# Fitting an antibody to the flagellar assembly factor FliW

The surface this antibody Fv covers on FliW, from Syntrophomonadaceae, combines strands bearing aromatic and aliphatic side chains, helical segments, and loops rich in acidic residues. All structures and binding outcomes here are computational estimates, and none has been measured.

Target sequence: MQLQTAILGEINIDENYIINFPEAIPGFPGENKFVLIPLDDNSPFYYLQSVKTKDLCLIVADPFTFFIDYEIDLDEESLQKLEIIDETTNFTLYCILTIPEDFKKTTANLLGPVIINWDKKIGLQFIAQNSDYTTKHFIFPPSKSENLTAAREGL

Starting antibody: VH: QVQLLESGGGLVQPGGSLRLSCAASGFTFSNYAMSWVRQAPGKGLEWVSGIIYRVSRTYYADSVKGRFTISRDNSKNTLYLQMNSLRAEDTAVYYCARHSDPLDPKSPLDYWGQGTLVTVSS VL: QSVLTQPPSASGTPGQRVTISCSGSSSDVDLGSLSWYQQLPGTAPKLLIYKKLSRLSGVPDRFSGSKSGTSASLAISGLQSEDEADYYCSAGDSNENYRVFGGGTKLTVL

Backbone model:
Amino acid sequence: MQLQTAILGEINIDENYIINFPEAIPGFPGENKFVLIPLDDNSPFYYLQSVKTKDLCLIVADPFTFFIDYEIDLDEESLQKLEIIDETTNFTLYCILTIPEDFKKTTANLLGPVIINWDKKIGLQFIAQNSDYTTKHFIFPPSKSENLTAAREGL
Amino acid sequence: QVQLLESGGGLVQPGGSLRLSCAASGFTFSNYAMSWVRQAPGKGLEWVSGIIYRVSRTYYADSVKGRFTISRDNSKNTLYLQMNSLRAEDTAVYYCARHSDPLDPKSPLDYWGQGTLVTVSS
Amino acid sequence: QSVLTQPPSASGTPGQRVTISCSGSSSDVDLGSLSWYQQLPGTAPKLLIYKKLSRLSGVPDRFSGSKSGTSASLAISGLQSEDEADYYCSAGDSNENYRVFGGGTKLTVL
Repeated sequence: MQLQTAILGEINIDENYIINFPEAIPGFPGENKFVLIPLDDNSPFYYLQSVKTKDLCLIVADPFTFFIDYEIDLDEESLQKLEIIDETTNFTLYCILTIPEDFKKTTANLLGPVIINWDKKIGLQFIAQNSDYTTKHFIFPPSKSENLTAAREGL
Repeated sequence: QVQLLESGGGLVQPGGSLRLSCAASGFTFSNYAMSWVRQAPGKGLEWVSGIIYRVSRTYYADSVKGRFTISRDNSKNTLYLQMNSLRAEDTAVYYCARHSDPLDPKSPLDYWGQGTLVTVSS
Repeated sequence: QSVLTQPPSASGTPGQRVTISCSGSSSDVDLGSLSWYQQLPGTAPKLLIYKKLSRLSGVPDRFSGSKSGTSASLAISGLQSEDEADYYCSAGDSNENYRVFGGGTKLTVL
């Protein structure tokens, strides 16, 4: 099917990549369908593009690339909403990025990962209750006049 | 229940060719990245090749690059490995395996087949 | 030249806790993508540990993974005779689009 996007223009997508968010991501009411598109073949970054709204595109990343100790526990309510019911359920975590004008100050929301059940194509933003993580973890090293490498090159 | 079944292994002379097949069932095959992993007798696991659900993106270990070709037929739920210019060091059990993240060929391999033996010997 | 280093062997007695280490350079391997595999004698490998909820993995709770810096470990508590197997760590290569396996650790239950 064809999809209109502000970033990539008109693209053809396989309907199998449409992910349903029965509960919309906080801050985006009425946005219940997204497609996940790799930014680059060798990159941990992805576009999470709204199917309905061409100008709505979140940037998400594999949190384990930047935060090797990352660990989050899902509560029973979230497991039920994601339909994660046994050991065969395949799910993946992604963190939403906030990319300011200074790219070097990009942060990841580790408190509220997006979780995708690939077997059912269901997505949910899970918000941890008792976590030391925050919504703003820097993914690039502190700036001290160092040469900046692109985020995918720093993997 | 996810199942992967390899076939096409056997005895082949050095320089010969062989085509492995992996029949997939119990999941939507076209959604998942797939890999071949081999294990020489008495040795460890070695990743050989991977393919994302799109047939145009393929990845190879340096040891097989230029000699092996991974492909898939989503209409038949089948993964293939065409092995050309076979060498003695290619002797191994070849496993078909599924990646947990459909979009990431570096994601873990959550389901494995039982393997098929390839012996390259004169 | 990506390498994941494991001890070639480990041992313990039933009921003990054993750990198997896995180390690599962060410039060579993406330890964030690390997973553990169990291979029982004469069988295919099986995914044992990857950042899934332990209560949902189908893997006994006595298996656990941890990471610190450039290394990771697999811990097996309450060791049982059926745990005798080869154990492999695996991670994505930092520079290429492929997986790297450790050399494997043969676990013997005494």

Antibody residues are marked HC (heavy chain) or LC (light chain), and unmarked residues belong to FliW. Numbering is sequential along each chain.

## HC arginine 54 to histidine, HC serine 100 to threonine, LC leucine 53 to isoleucine

Problem: How do these swaps in CDR-H2, H3 and L2 affect the starting antibody?

Solution: The design comes out ahead in the prediction and becomes the working design. The starting antibody cannot be placed reliably on FliW. Now HC His54 rests against Tyr17, the HC Thr100 backbone hydrogen-bonds to Asn90, and LC Ile53 meets a hydrophobic patch of Leu74, Phe91 and Leu93. Any of the three could be responsible.

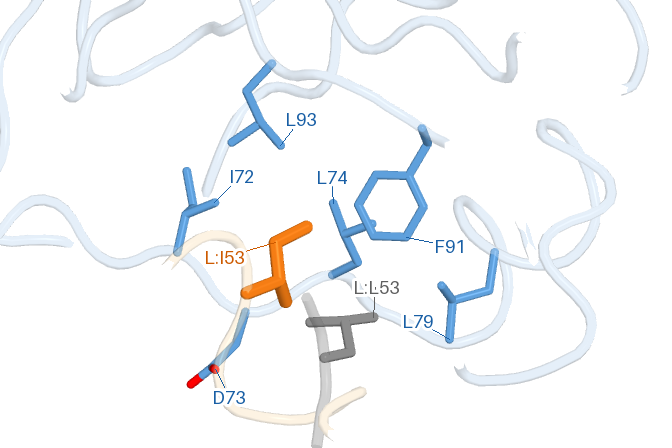
LC leucine 53 to isoleucine near Leu74, Phe91 and Leu93, with the old side chain gray, the new orange and target residues blue. In every panel, a dashed line is a polar contact in that particular model; the text goes by what most predictions agree on, which may be fewer bonds.

## HC tyrosine 32 to serine, LC asparagine 97 to proline

Problem: What do a smaller CDR-H1 residue and a CDR-L3 proline bring?

Solution: The predicted effect is strongly positive, and both swaps are kept. HC Tyr32's hydrogen bonds to Asn90 and Asp119 disappear, as do LC Asn97's to Asp41 and Asn42. However, HC Thr28 gains hydrogen bonds with Asp119, so removing the ring may let CDR-H1 settle better.

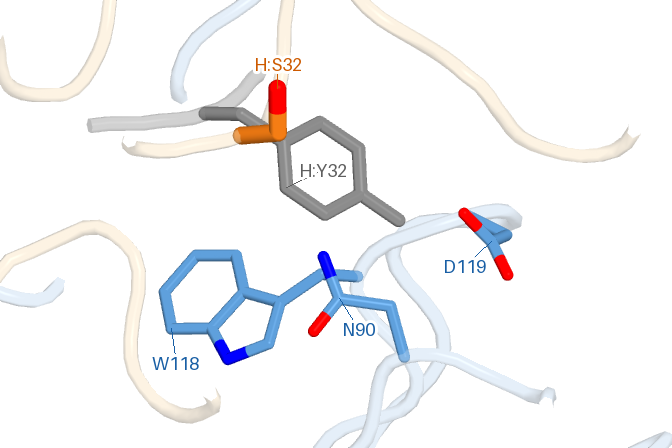
HC tyrosine 32 to serine beside Asn90, Trp118 and Asp119.

## HC serine 32 to tryptophan, HC aspartate 101 to glutamate, LC leucine 56 to histidine

Problem: How do larger CDR-H1 and H3 residues fare with a more polar CDR-L2?

Solution: The calculation heavily disfavors them, so the working design stands. HC Trp32 reaches Asn90 and Trp118, but the antibody shifts and HC Thr28 leaves Asp119. HC Glu101 lacks the shorter aspartate's hydrogen bonds to Tyr46 and Tyr94, while LC His56 loses leucine's packing against Leu79, Asp86, Glu87 and Phe91.

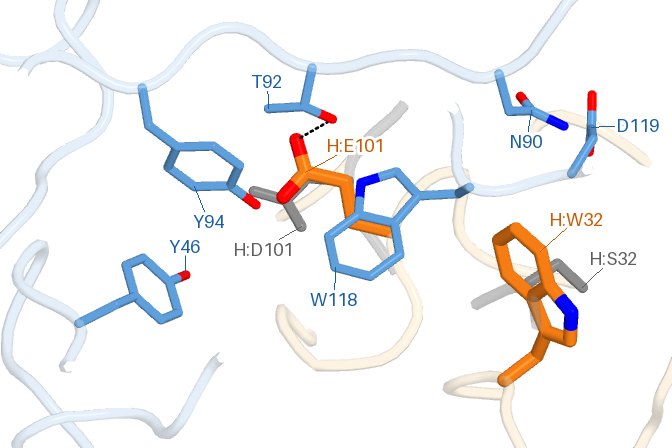
HC aspartate 101 to glutamate and HC serine 32 to tryptophan, with Tyr46, Asn90, Tyr94 and Trp118.

## HC arginine 57 to tyrosine, HC tyrosine 59 to isoleucine, LC serine 94 to aspartate

Problem: What follows from making CDR-H2 and L3 more negative?

Solution: This design is predicted to bind far more weakly and is dropped. HC Tyr57 touches Asp41 but cannot replace arginine's salt bridge, plausibly the main cost. The other swaps remove only faint contacts. Elsewhere, new bonds to Lys121 accompany lost ones to Thr92 and Leu74.

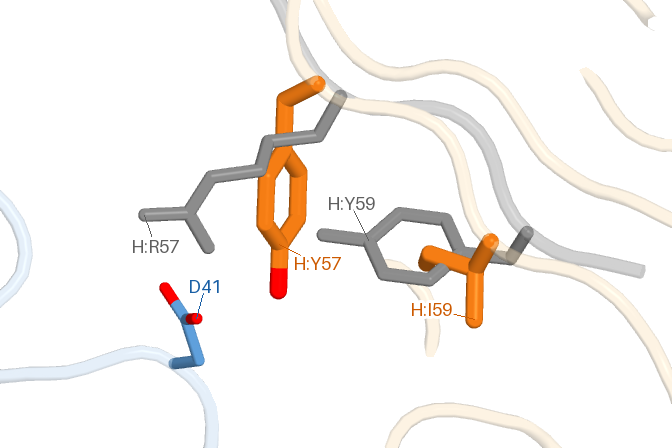
HC arginine 57 to tyrosine and HC tyrosine 59 to isoleucine near Asp41.

## HC lysine 106 to alanine, LC isoleucine 53 to valine, LC arginine 55 to tryptophan

Problem: What happens when CDR-H3 and L2 side chains shrink and CDR-L2 gains an aromatic?

Solution: The result is far inferior by the score and is set aside. LC Val53 still reaches the hydrophobic patch, and HC Lys106 had only grazed Asn42. LC Trp55 keeps the bond to Leu74's backbone but forfeits the salt bridge with Glu76, the likelier loss.

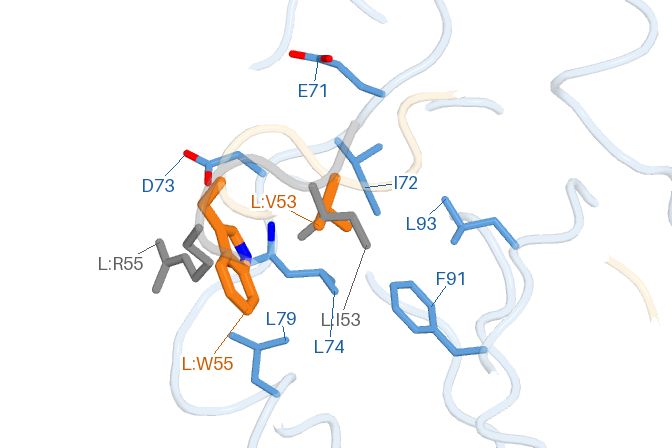
LC arginine 55 to tryptophan and LC isoleucine 53 to valine, with Ile72, Leu74, Leu79 and Phe91.

## HC asparagine 31 to glutamate, HC histidine 54 to alanine

Problem: How does an acid in CDR-H1 combine with alanine in CDR-H2?

Solution: The pair falls far behind in the prediction and is discarded. In the working design, HC Asn31 bonds to Trp118's backbone and touches Lys121, while HC His54 lies against Tyr17. These contacts may anchor the heavy chain, but the variant has no dependable placement to inspect.

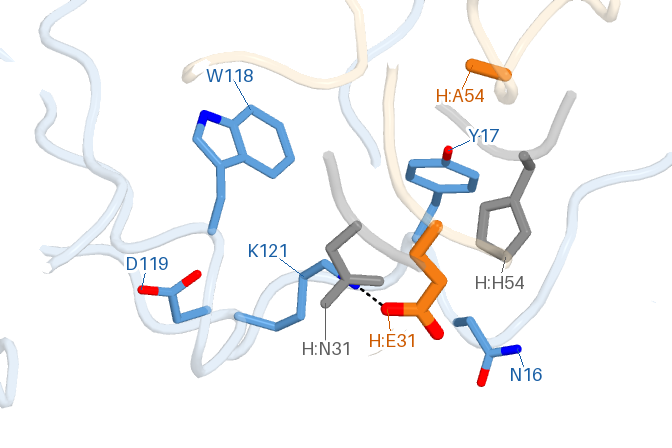
HC asparagine 31 to glutamate and HC histidine 54 to alanine, with Tyr17, Trp118 and Lys121.

## LC serine 33 to tyrosine

Problem: What does an aromatic ring do at this CDR-L1 position?

Solution: The antibody is predicted to bind more tightly, and the swap joins the working design. Serine makes no lasting contact, whereas LC Tyr33 reaches Pro44 and Thr65. Its ring probably helps by covering more target surface.

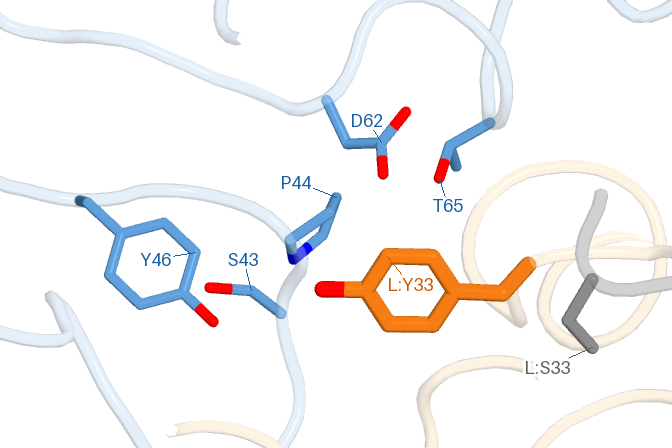
LC serine 33 to tyrosine near Pro44, Asp62 and Thr65.

## LC serine 57 to asparagine

Problem: Does a larger polar residue matter here in CDR-L2?

Solution: The prediction is essentially unchanged, so serine stays. It only brushes Glu87, and asparagine finds no steady partner, suggesting a peripheral position.

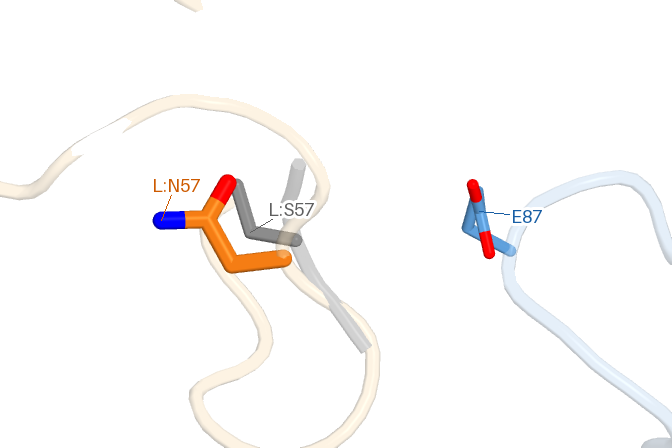
LC serine 57 to asparagine beside Glu87.

## HC arginine 98 to tyrosine, LC tyrosine 50 to leucine

Problem: How does this pairing of CDR-H3 and framework swaps fare?

Solution: Its predicted effect is strongly negative, and neither is kept. HC Tyr98 still bonds to Thr88's backbone but leaves Asn90. LC Leu50 retains Phe64 yet has no hydroxyl to offer Asp62. LC Lys51 also loses Phe64 and Phe91, which LC Lys52 picks up, apparently without compensating.

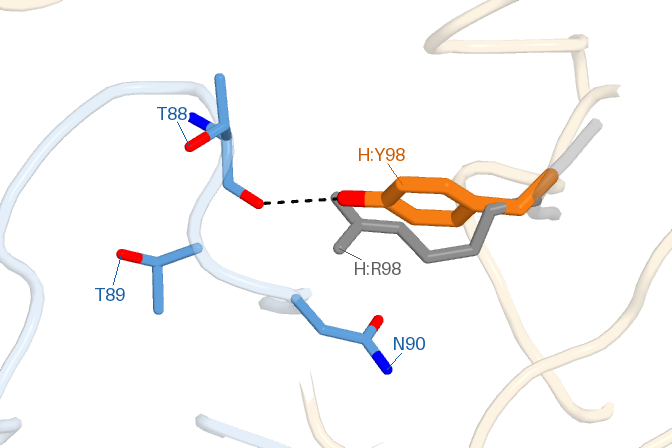
HC arginine 98 to tyrosine beside Thr88, Thr89 and Asn90.

## HC serine 32 to tyrosine

Problem: What happens when the original CDR-H1 residue returns alone?

Solution: The design comes out far behind in the prediction, and serine remains. HC Tyr32 regains its hydrogen bond to Asn90, but HC Thr28 loses its bond to Asp119's backbone, and HC Val2 and HC Arg98 lose contacts with Thr88. This isolated swap suggests that bulk here displaces more valuable neighboring contacts.

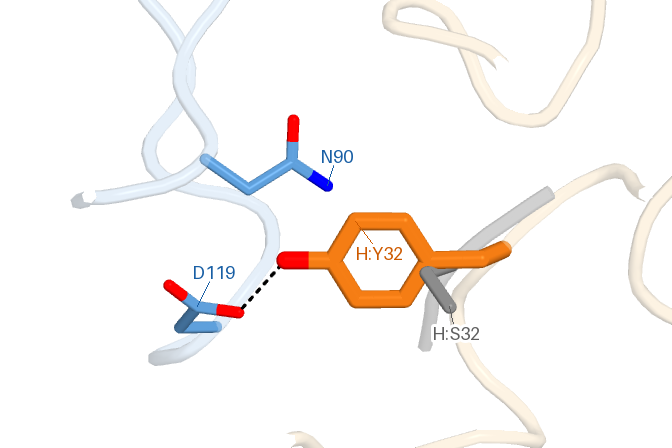
HC serine 32 to tyrosine near Asn90 and Asp119.

## LC leucine 34 to lysine, LC lysine 52 to isoleucine, LC serine 94 to histidine

Problem: What comes of one swap in each light-chain CDR?

Solution: The combination is disfavored by the calculation and dropped. LC Ile52 meets Phe64, Phe91 and Leu93, giving up lysine's contact with Glu71 and backbone pairing with Ile72. LC Lys51 also loses its bond to Phe91's backbone, while the other swapped positions stay marginal. Hydrophobic packing seems a poor exchange for those bonds.

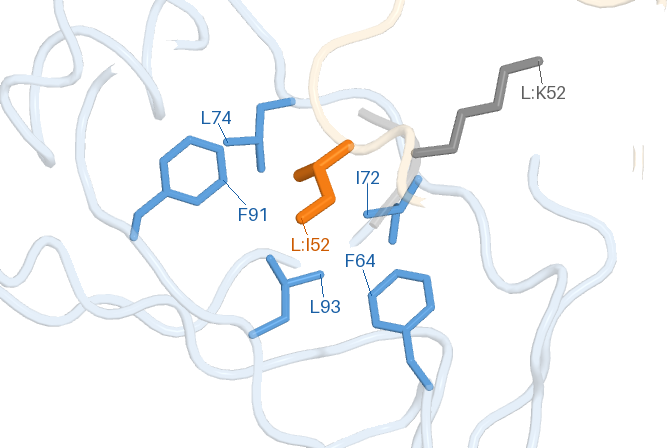
LC lysine 52 to isoleucine near Phe64, Ile72 and Phe91, with the old antibody overlaid on the new pose.

## HC threonine 28 to arginine, HC tyrosine 53 to valine, LC leucine 56 to alanine

Problem: How does a longer CDR-H1 residue fare with shorter ones in CDR-H2 and L2?

Solution: Predicted binding is much weaker, so the working design is retained. HC Arg28 keeps only part of threonine's bonding to Asp119. HC Val53 holds Tyr17 but loses Trp118 and the hydrogen bonds to Asn16 and Lys121. LC Ala56 loses touch with FliW. The antibody shifts, perhaps because both chains lose support.

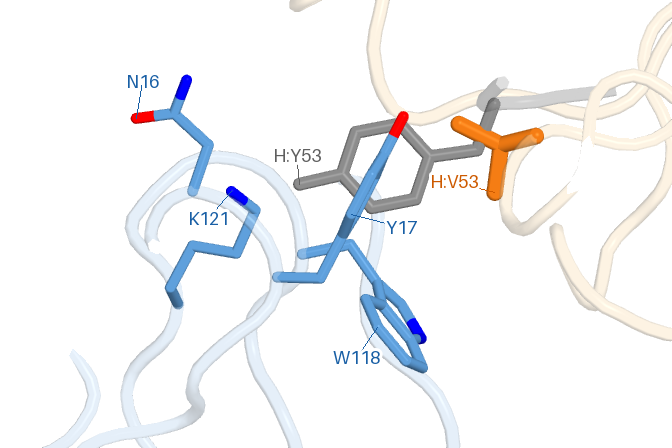
HC tyrosine 53 to valine among Asn16, Tyr17, Trp118 and Lys121.

## LC arginine 55 to tyrosine

Problem: What does a neutral aromatic do alone at this CDR-L2 position?

Solution: Tyrosine is inferior by the score, and arginine stays. Salt bridges to Asp73 and Glu76 vanish, along with the bond to Leu74's backbone, leaving only packing against Leu79. As with tryptophan earlier, this acidic stretch appears to prefer a positive charge.

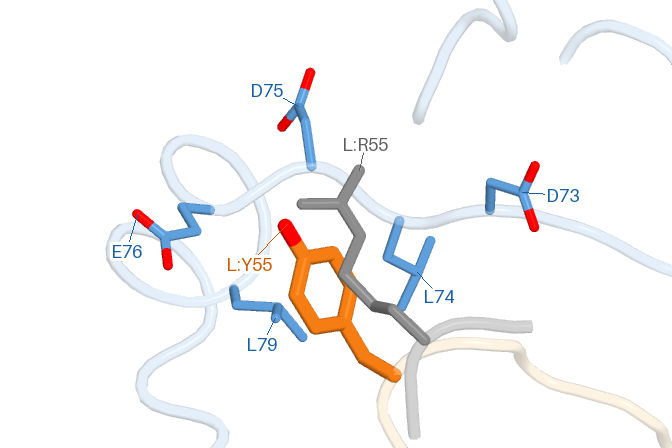
LC arginine 55 to tyrosine with Asp73, Leu74, Glu76 and Leu79.

## HC serine 32 to arginine, LC leucine 34 to tryptophan

Problem: What do larger residues in CDR-H1 and L1 bring?

Solution: The calculation strongly disfavors the pair, and neither is adopted. HC Arg32 bonds to Asn90 and forms a salt bridge with Asp119, but the antibody moves and HC Thr28 loses its own bonds to Asp119. LC Trp34 finds no lasting contact. Crowding at HC position 32 again seems likely, even with a complementary charge.

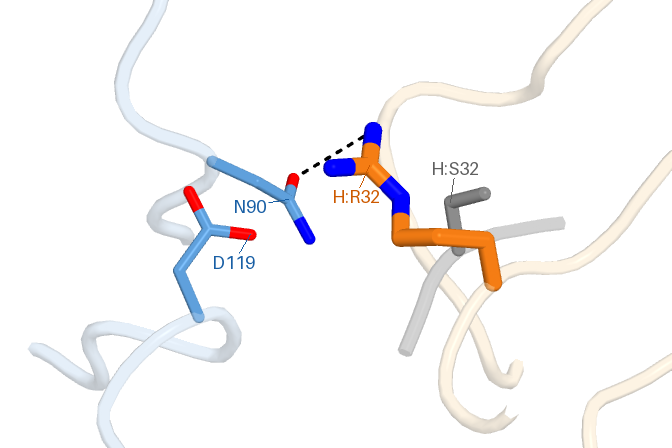
HC serine 32 to arginine near Asn90 and Asp119.

## What FliW wants from a binder

The best design, far ahead of the start in the prediction, is the one completed by LC serine 33 to tyrosine. It also carries HC Ser32, HC His54, HC Thr100, LC Ile53 and LC Pro97.

Its sequence: VH: QVQLLESGGGLVQPGGSLRLSCAASGFTFSNSAMSWVRQAPGKGLEWVSGIIYHVSRTYYADSVKGRFTISRDNSKNTLYLQMNSLRAEDTAVYYCARHTDPLDPKSPLDYWGQGTLVTVSS VL: QSVLTQPPSASGTPGQRVTISCSGSSSDVDLGYLSWYQQLPGTAPKLLIYKKISRLSGVPDRFSGSKSGTSASLAISGLQSEDEADYYCSAGDSNEPYRVFGGGTKLTVL

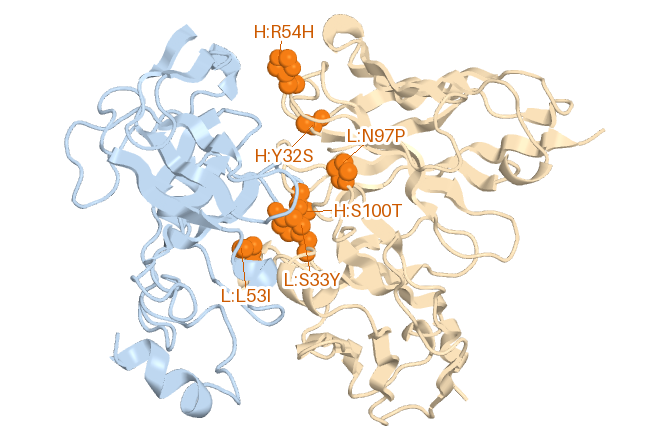
The final complex, with FliW pale blue, the antibody pale orange and side chains that differ from the start as orange spheres.

On the light chain, the predictions favor aliphatic LC Ile53 and LC Leu56 around Phe91, positive LC Arg55 beside Asp73 and Glu76, and aromatic LC Tyr33 against Pro44. They also favor keeping LC Tyr50's bond to Asp62 and LC Lys52's backbone pairing with Ile72.

On the heavy chain, favored designs place the rings of HC Tyr53 and HC His54 against Tyr17 and positive HC Arg57 beside Asp41. Polar HC Thr28, HC Asn31, HC Arg98 and HC Asp101 supply hydrogen bonds, and HC Ser32 stays small.

Single swaps support HC Ser32, LC Tyr33 and LC Arg55, while the other preferences are inferred from combinations. The predictions disfavor bulk at HC position 32, neutral replacements for salt-bridging arginines, and new contacts made at the expense of existing backbone hydrogen bonds.